Engineer: The target is a phosphotyrosine protein phosphatase I domain-containing protein from Yimella.

Target sequence: MSNARILVVCTGNICRSPYIERVLATHLAGRGYDVESAGTRALINHPIEPQSLAHLQALGIDDGGFRSRQLTPQIAADADLILTATRDHRADVVTLQPKALKYTFALADFSHMVDGIAAVPPAERGFFGPADDSFVGRLVDHVGKRRTDIHPISEQESVIVDPFRRDPEVFAQMAAHINRAMPPVIRALTLES

Starting minibinder: MDEIDRLRAAYLKTVKNEAFRRVMSATLAKLEDASDEEEFDEAARKGRKKMRKIIRESKKKLSEEEIDEMEENYEYFEVFVELYRRRLNQ

Analyst: Every structure and outcome here comes from computation, and none from measurement.

Engineer: The first trial changes Arg86 to Lys, in the binder's fourth helix. What does the arginine do, and can lysine replace it?

Analyst: Arg86 forms salt bridges with the target's Asp88 and Asp92. The mutation is predicted to be damaging. Lysine keeps those pairings, so the contacts don't explain the loss, though arginine's broader charged group may span neighboring carboxylates better.

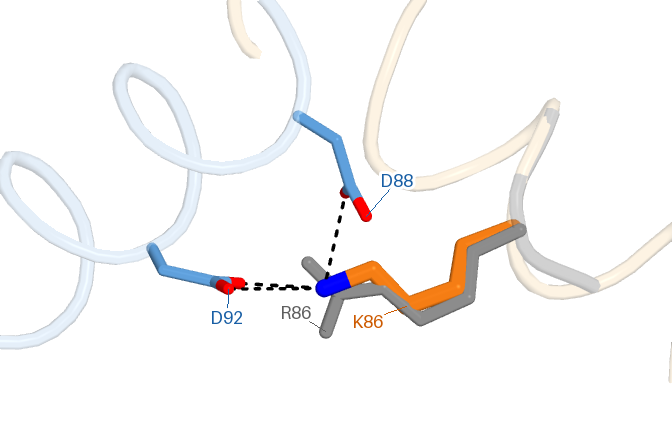
Binder Arg86 to Lys near target Asp88 and Asp92, with the old side chain gray, the new one orange and target residues blue. In every panel, a dashed line is a polar contact in that particular model; the text follows the consensus of the predictions, so the two can differ.

Engineer: What about Glu82 to Arg, one turn back along that helix?

Analyst: Glu82 rests against the target's Arg87 and Asp88, close to the like charges of Asp88 and Glu155. Reversing its charge is predicted to be damaging. Arginine gains salt bridges to those acids, but binder Arg52 loses its hydrogen bond to the Ile150 backbone and its packing on Pro152. The local gain may come at the expense of fit elsewhere.

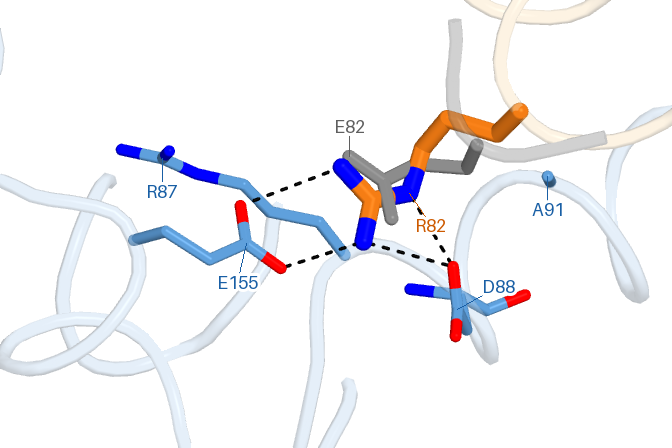
Binder Glu82 to Arg beside target Arg87, Asp88 and Glu155.

Engineer: How does Tyr76 to Leu fare?

Analyst: Tyr76, also in the fourth helix, lies against the target's Val94 and Leu101. Leucine is predicted to be damaging here. It touches Leu101 but no longer Val94, suggesting that it covers this hydrophobic patch less well than the ring.

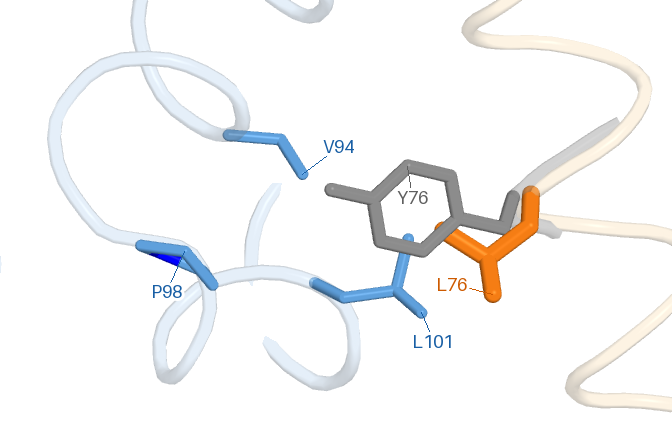
Binder Tyr76 to Leu near target Val94, Pro98 and Leu101.

Engineer: And Glu82 to Ile?

Analyst: This removes the charge beside the target's Arg87, Asp88 and Glu155, and is predicted to be damaging. Isoleucine adds packing on Ala91, and hydrogen bonds appear from binder Glu71 to Thr148 and from Arg86 to the Asp88 backbone. However, Arg52 loses its bond to Ile150, and Glu72 its salt bridge to the target's Lys102, which may outweigh the gains.

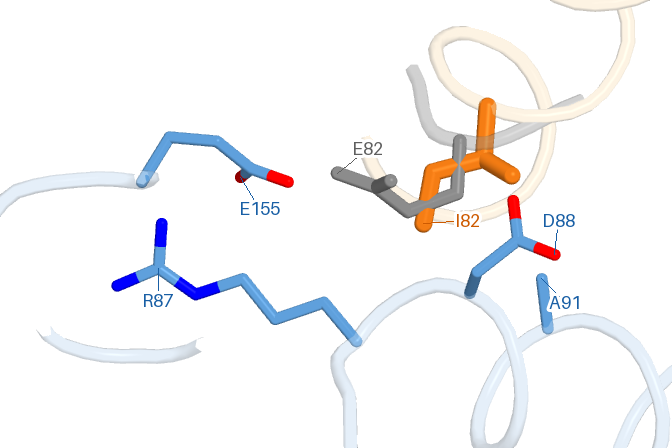
Binder Glu82 to Ile beside target Arg87, Asp88, Ala91 and Glu155.

Engineer: What happens with Arg85 to Gln?

Analyst: Arg85, near the end of the fourth helix, leans on the target's Glu155 and forms a salt bridge with it. The change is predicted to be damaging, so the starting design remains the baseline. Glutamine makes no lasting target contact, probably because it is shorter and uncharged.

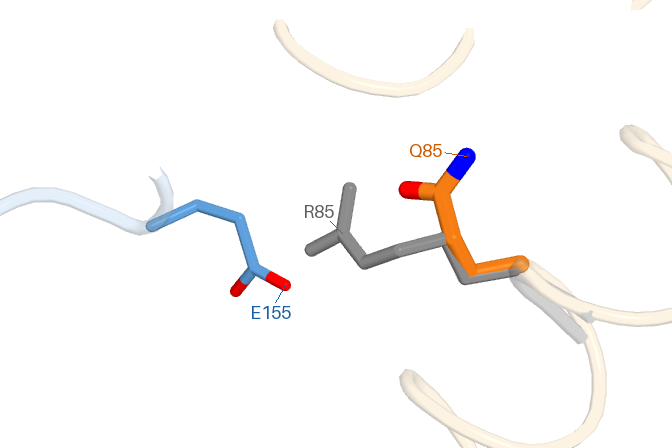
Binder Arg85 to Gln near target Glu155.

Engineer: Suppose we change Glu82 to Lys.

Analyst: Lysine replaces the glutamate lying on the target's Arg87 and Asp88, and is predicted to be severely damaging. No reliable binding arrangement emerges, so there are no contacts to interpret. Evidently, nearby acids do not guarantee that a positive charge will help.

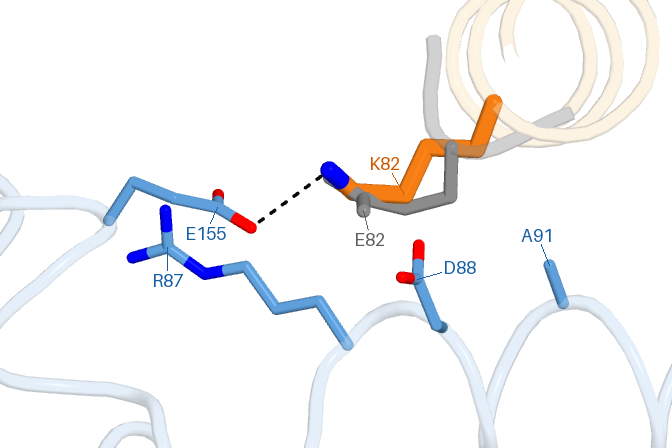
Binder Glu82 to Lys with target Arg87, Asp88 and Glu155.

Engineer: What does Glu78 to Tyr do?

Analyst: Glu78, in the fourth helix, only grazes the target's Arg90. Tyrosine is predicted to be tolerated, with no clear gain, and is not carried forward. It packs against Arg147, while binder Arg52 loses its hold on Ile150 and Pro152. These effects may roughly cancel.

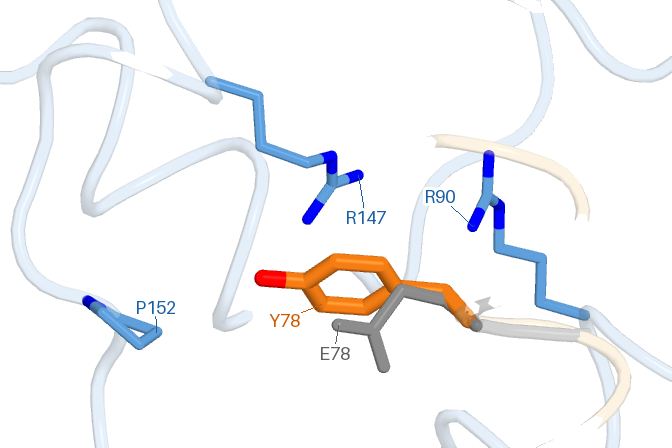
Binder Glu78 to Tyr near target Arg90, Arg147 and Pro152.

Engineer: How about Tyr76 to Asp?

Analyst: This replaces the ring covering the target's Val94 and Leu101, and it is predicted to be highly damaging, leaving no dependable model of the complex. A short, charged side chain would cover the patch poorly and be costly to shield from water. As with leucine, lost coverage is a plausible cause.

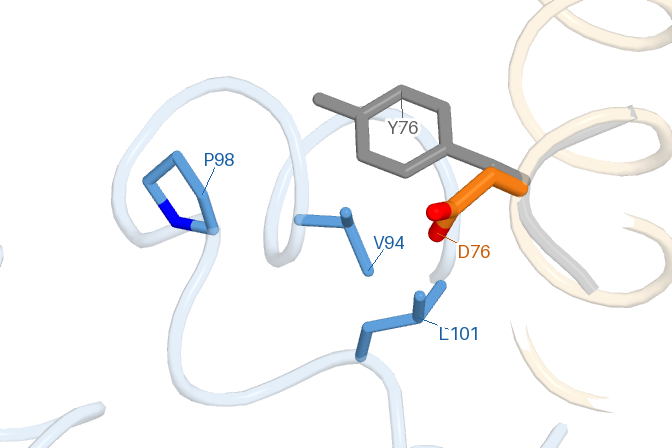
Binder Tyr76 to Asp, overlaid on the baseline pose, near target Val94 and Leu101.

Engineer: What is the result of Glu71 to Ile?

Analyst: Glu71, in the fourth helix, packs against the target's Lys145 without forming a salt bridge. Isoleucine is predicted to be advantageous, and this design becomes the baseline. It still touches Lys145, and binder Ile55 now packs on Thr148. A hydrophobic side chain probably suits the carbon stretch of that lysine better, and may help the neighboring helix settle.

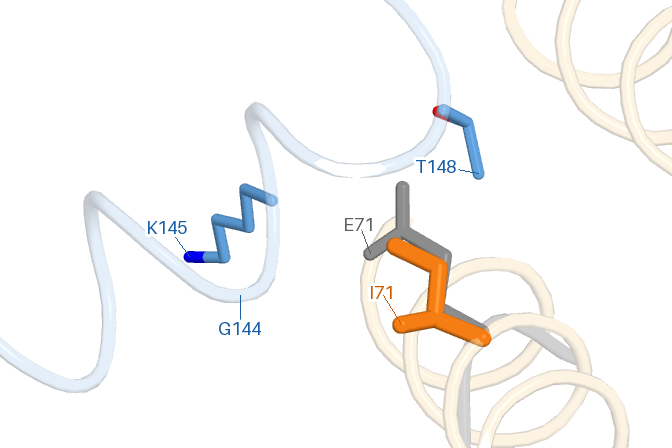
Binder Glu71 to Ile beside target Gly144, Lys145 and Thr148.

Engineer: On that baseline, what about Glu75 to Met, a turn further along?

Analyst: Glu75 forms salt bridges with the target's Arg90 and Arg147, and packs on Leu101 and Arg147. Methionine is predicted to be advantageous, so it joins Ile71 in the baseline. It packs on Leu101, Lys102 and Arg147, and its backbone hydrogen-bonds to Arg90. Binder Arg86 also gains a bond to the Asp88 backbone, while Tyr76 loses contact with Val94. Flexible, nonpolar packing seems worth more here than the salt bridges, perhaps because burying a carboxylate is costly.

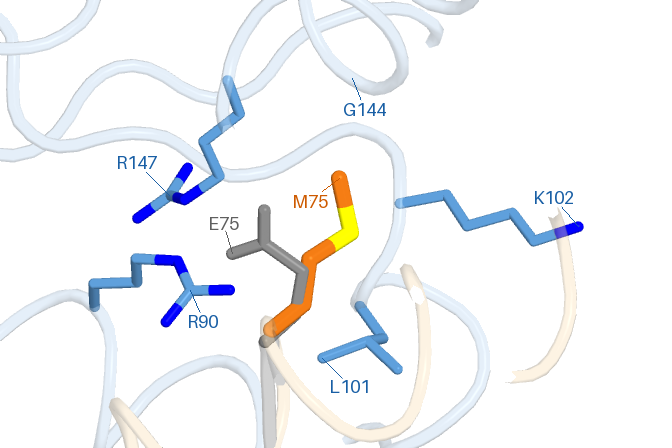
Binder Glu75 to Met among target Arg90, Leu101, Lys102 and Arg147.

Engineer: How does Arg85 to Gln behave with Ile71 and Met75 present?

Analyst: In the baseline, Arg85 still pairs with the target's Glu155. This time the mutation is predicted to be severely damaging, and no binding mode can be assigned with confidence. Both trials suggest that this charge pair helps anchor the end of the helix.

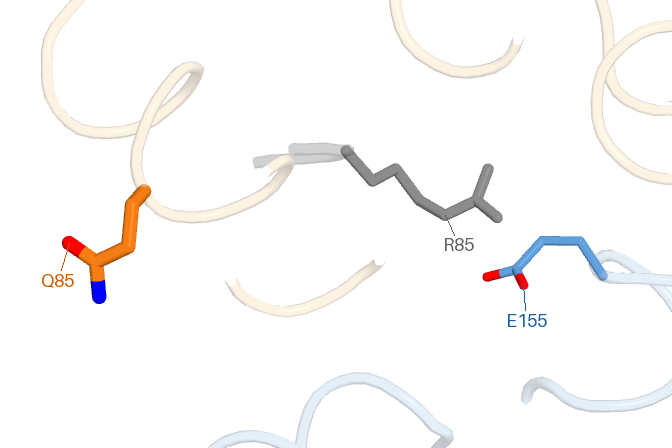
Binder Arg85 to Gln, overlaid on the baseline pose, near target Glu155.

Engineer: And Glu82 to Ile on this baseline?

Analyst: Glu82 now touches the target's Ala91 as well as Arg87 and Asp88. Its replacement is predicted to be very damaging, with the binder's placement left uncertain. Glutamate outperforms every substitute tried, perhaps because it suits the positive Arg87, though the contacts don't establish that.

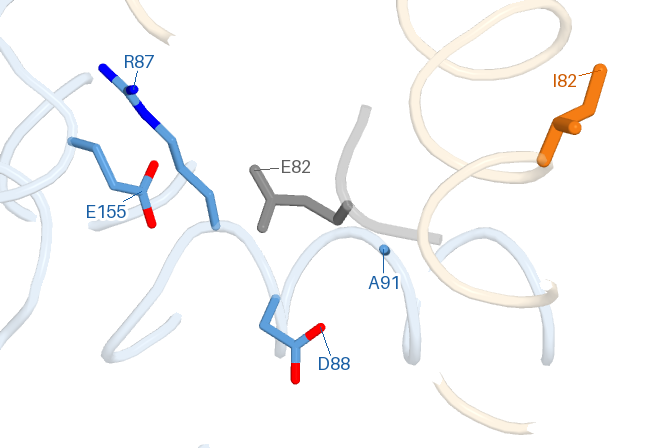
Binder Glu82 to Ile, overlaid on the baseline pose, near target Arg87, Asp88 and Ala91.

Engineer: Over in the binder's third helix, what about Asp41 to Ser?

Analyst: Asp41 just brushes the target's Glu155. Serine is predicted to be tolerated, and the baseline stays as it is. It makes no persistent target contact, as expected at the rim of an interface. Binder Arg52 gains a hydrogen bond to the Arg147 backbone and Tyr76 regains Val94, without clear benefit.

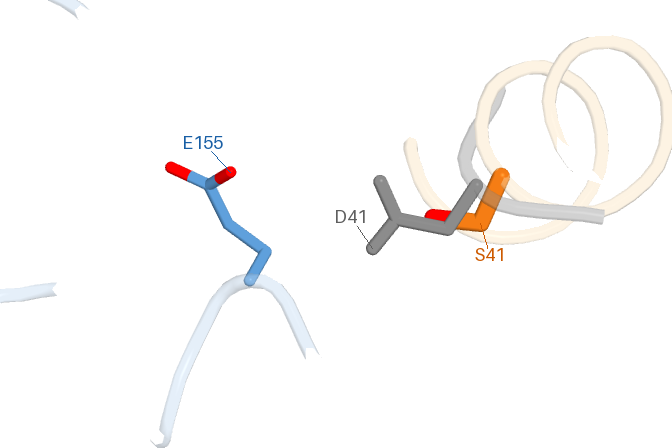
Binder Asp41 to Ser near target Glu155.

Engineer: What comes of Glu78 to Leu?

Analyst: Glu78 has only glancing contact with the target's Arg90 and Arg147. Leucine is predicted to be strongly damaging, and gives no trustworthy pose. Such light contacts don't explain this. A wholly nonpolar group may sit badly beside the arginines, whereas tyrosine, tolerated on the starting design, has a ring and hydroxyl that can engage them.

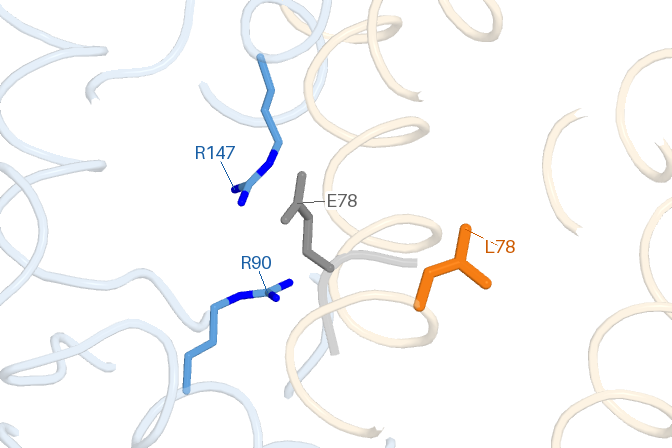
Binder Glu78 to Leu, overlaid on the baseline pose, near target Arg90 and Arg147.

Engineer: How does Lys59 to His turn out?

Analyst: Lys59, in the third helix, forms a salt bridge with the target's Asp149. Histidine is predicted to be highly damaging. The binder adopts a different pose, with His59 hydrogen-bonded to the Thr148 backbone. Shorter and mostly neutral, histidine probably cannot preserve the pairing that helps position this helix.

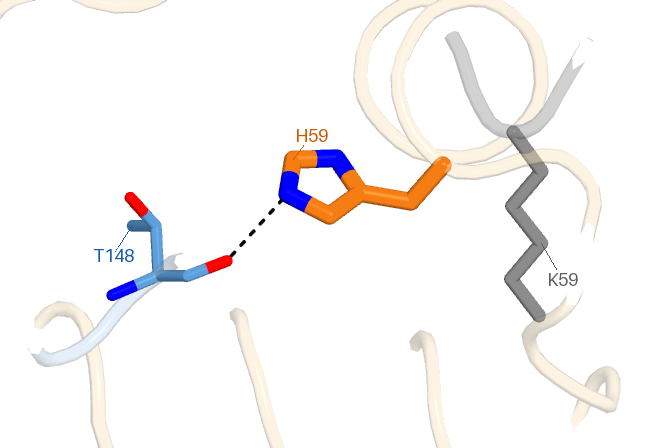
Binder Lys59 to His near target Thr148, with the earlier binder overlaid on the variant's pose.

Engineer: And Ile55 to Leu, in the same helix?

Analyst: Ile55 packs against the target's Thr148. Moving its branch point is predicted to be severely damaging. Leucine makes no stable target contact, the binder shifts, and Lys59 loses its salt bridge to Asp149. Shape appears to matter here, since the two residues match in size and are both hydrophobic.

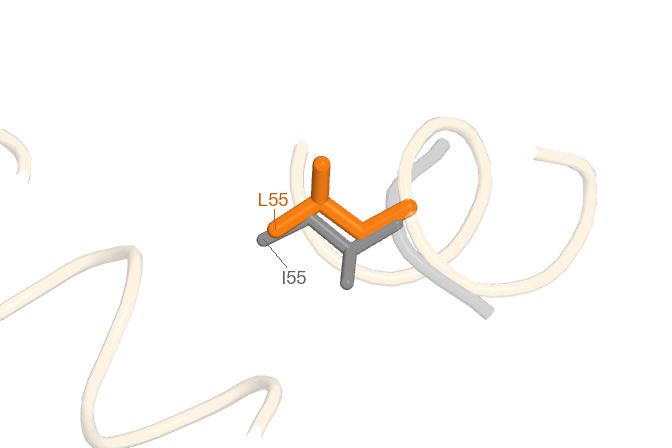
Binder Ile55 to Leu, with the earlier binder overlaid on the variant's pose.

Engineer: Which design is best overall?

Analyst: The one carrying Glu71 to Ile and Glu75 to Met. It is predicted to be far better than the start, with a confidently modelled interface.

Final sequence: MDEIDRLRAAYLKTVKNEAFRRVMSATLAKLEDASDEEEFDEAARKGRKKMRKIIRESKKKLSEEEIDEMIENYMYFEVFVELYRRRLNQ

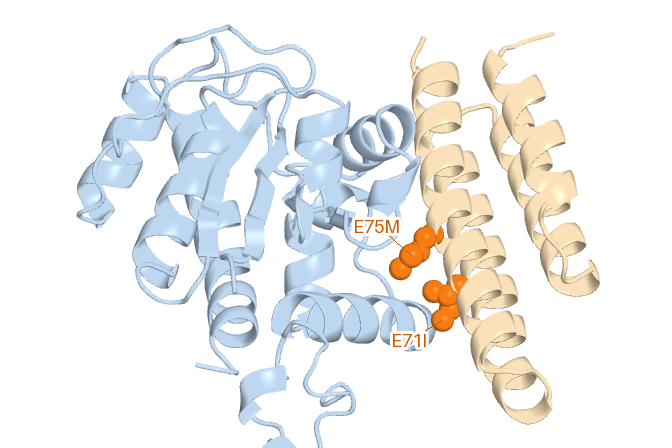
The final complex, with the target pale blue, the binder pale orange and the mutated side chains as orange spheres.

Engineer: So what does this target want from a binder?

Analyst: The predictions favor nonpolar packing along the middle of the fourth helix: Ile71 against the target's Gly144 and Lys145, Met75 against Leu101, Lys102 and Arg147, and the ring of Tyr76 on Leu101. Binder Val79 covers Ala91 and Val94, though it is never varied. In the third helix, they favor isoleucine's shape at 55, against Thr148.

Around that packing, they favor long, positive side chains facing the target's acids: Lys59 for Asp149, Arg85 for Glu155, and Arg86 for Asp88 and Asp92. Position 82 does best as glutamate, despite its acidic neighbors.

They argue against shortening those positive side chains, shrinking Tyr76, putting Arg, Lys or Ile at 82, and using leucine at 55 or 78. A charge that looks well matched is not enough, and the fit of the whole interface appears to matter more.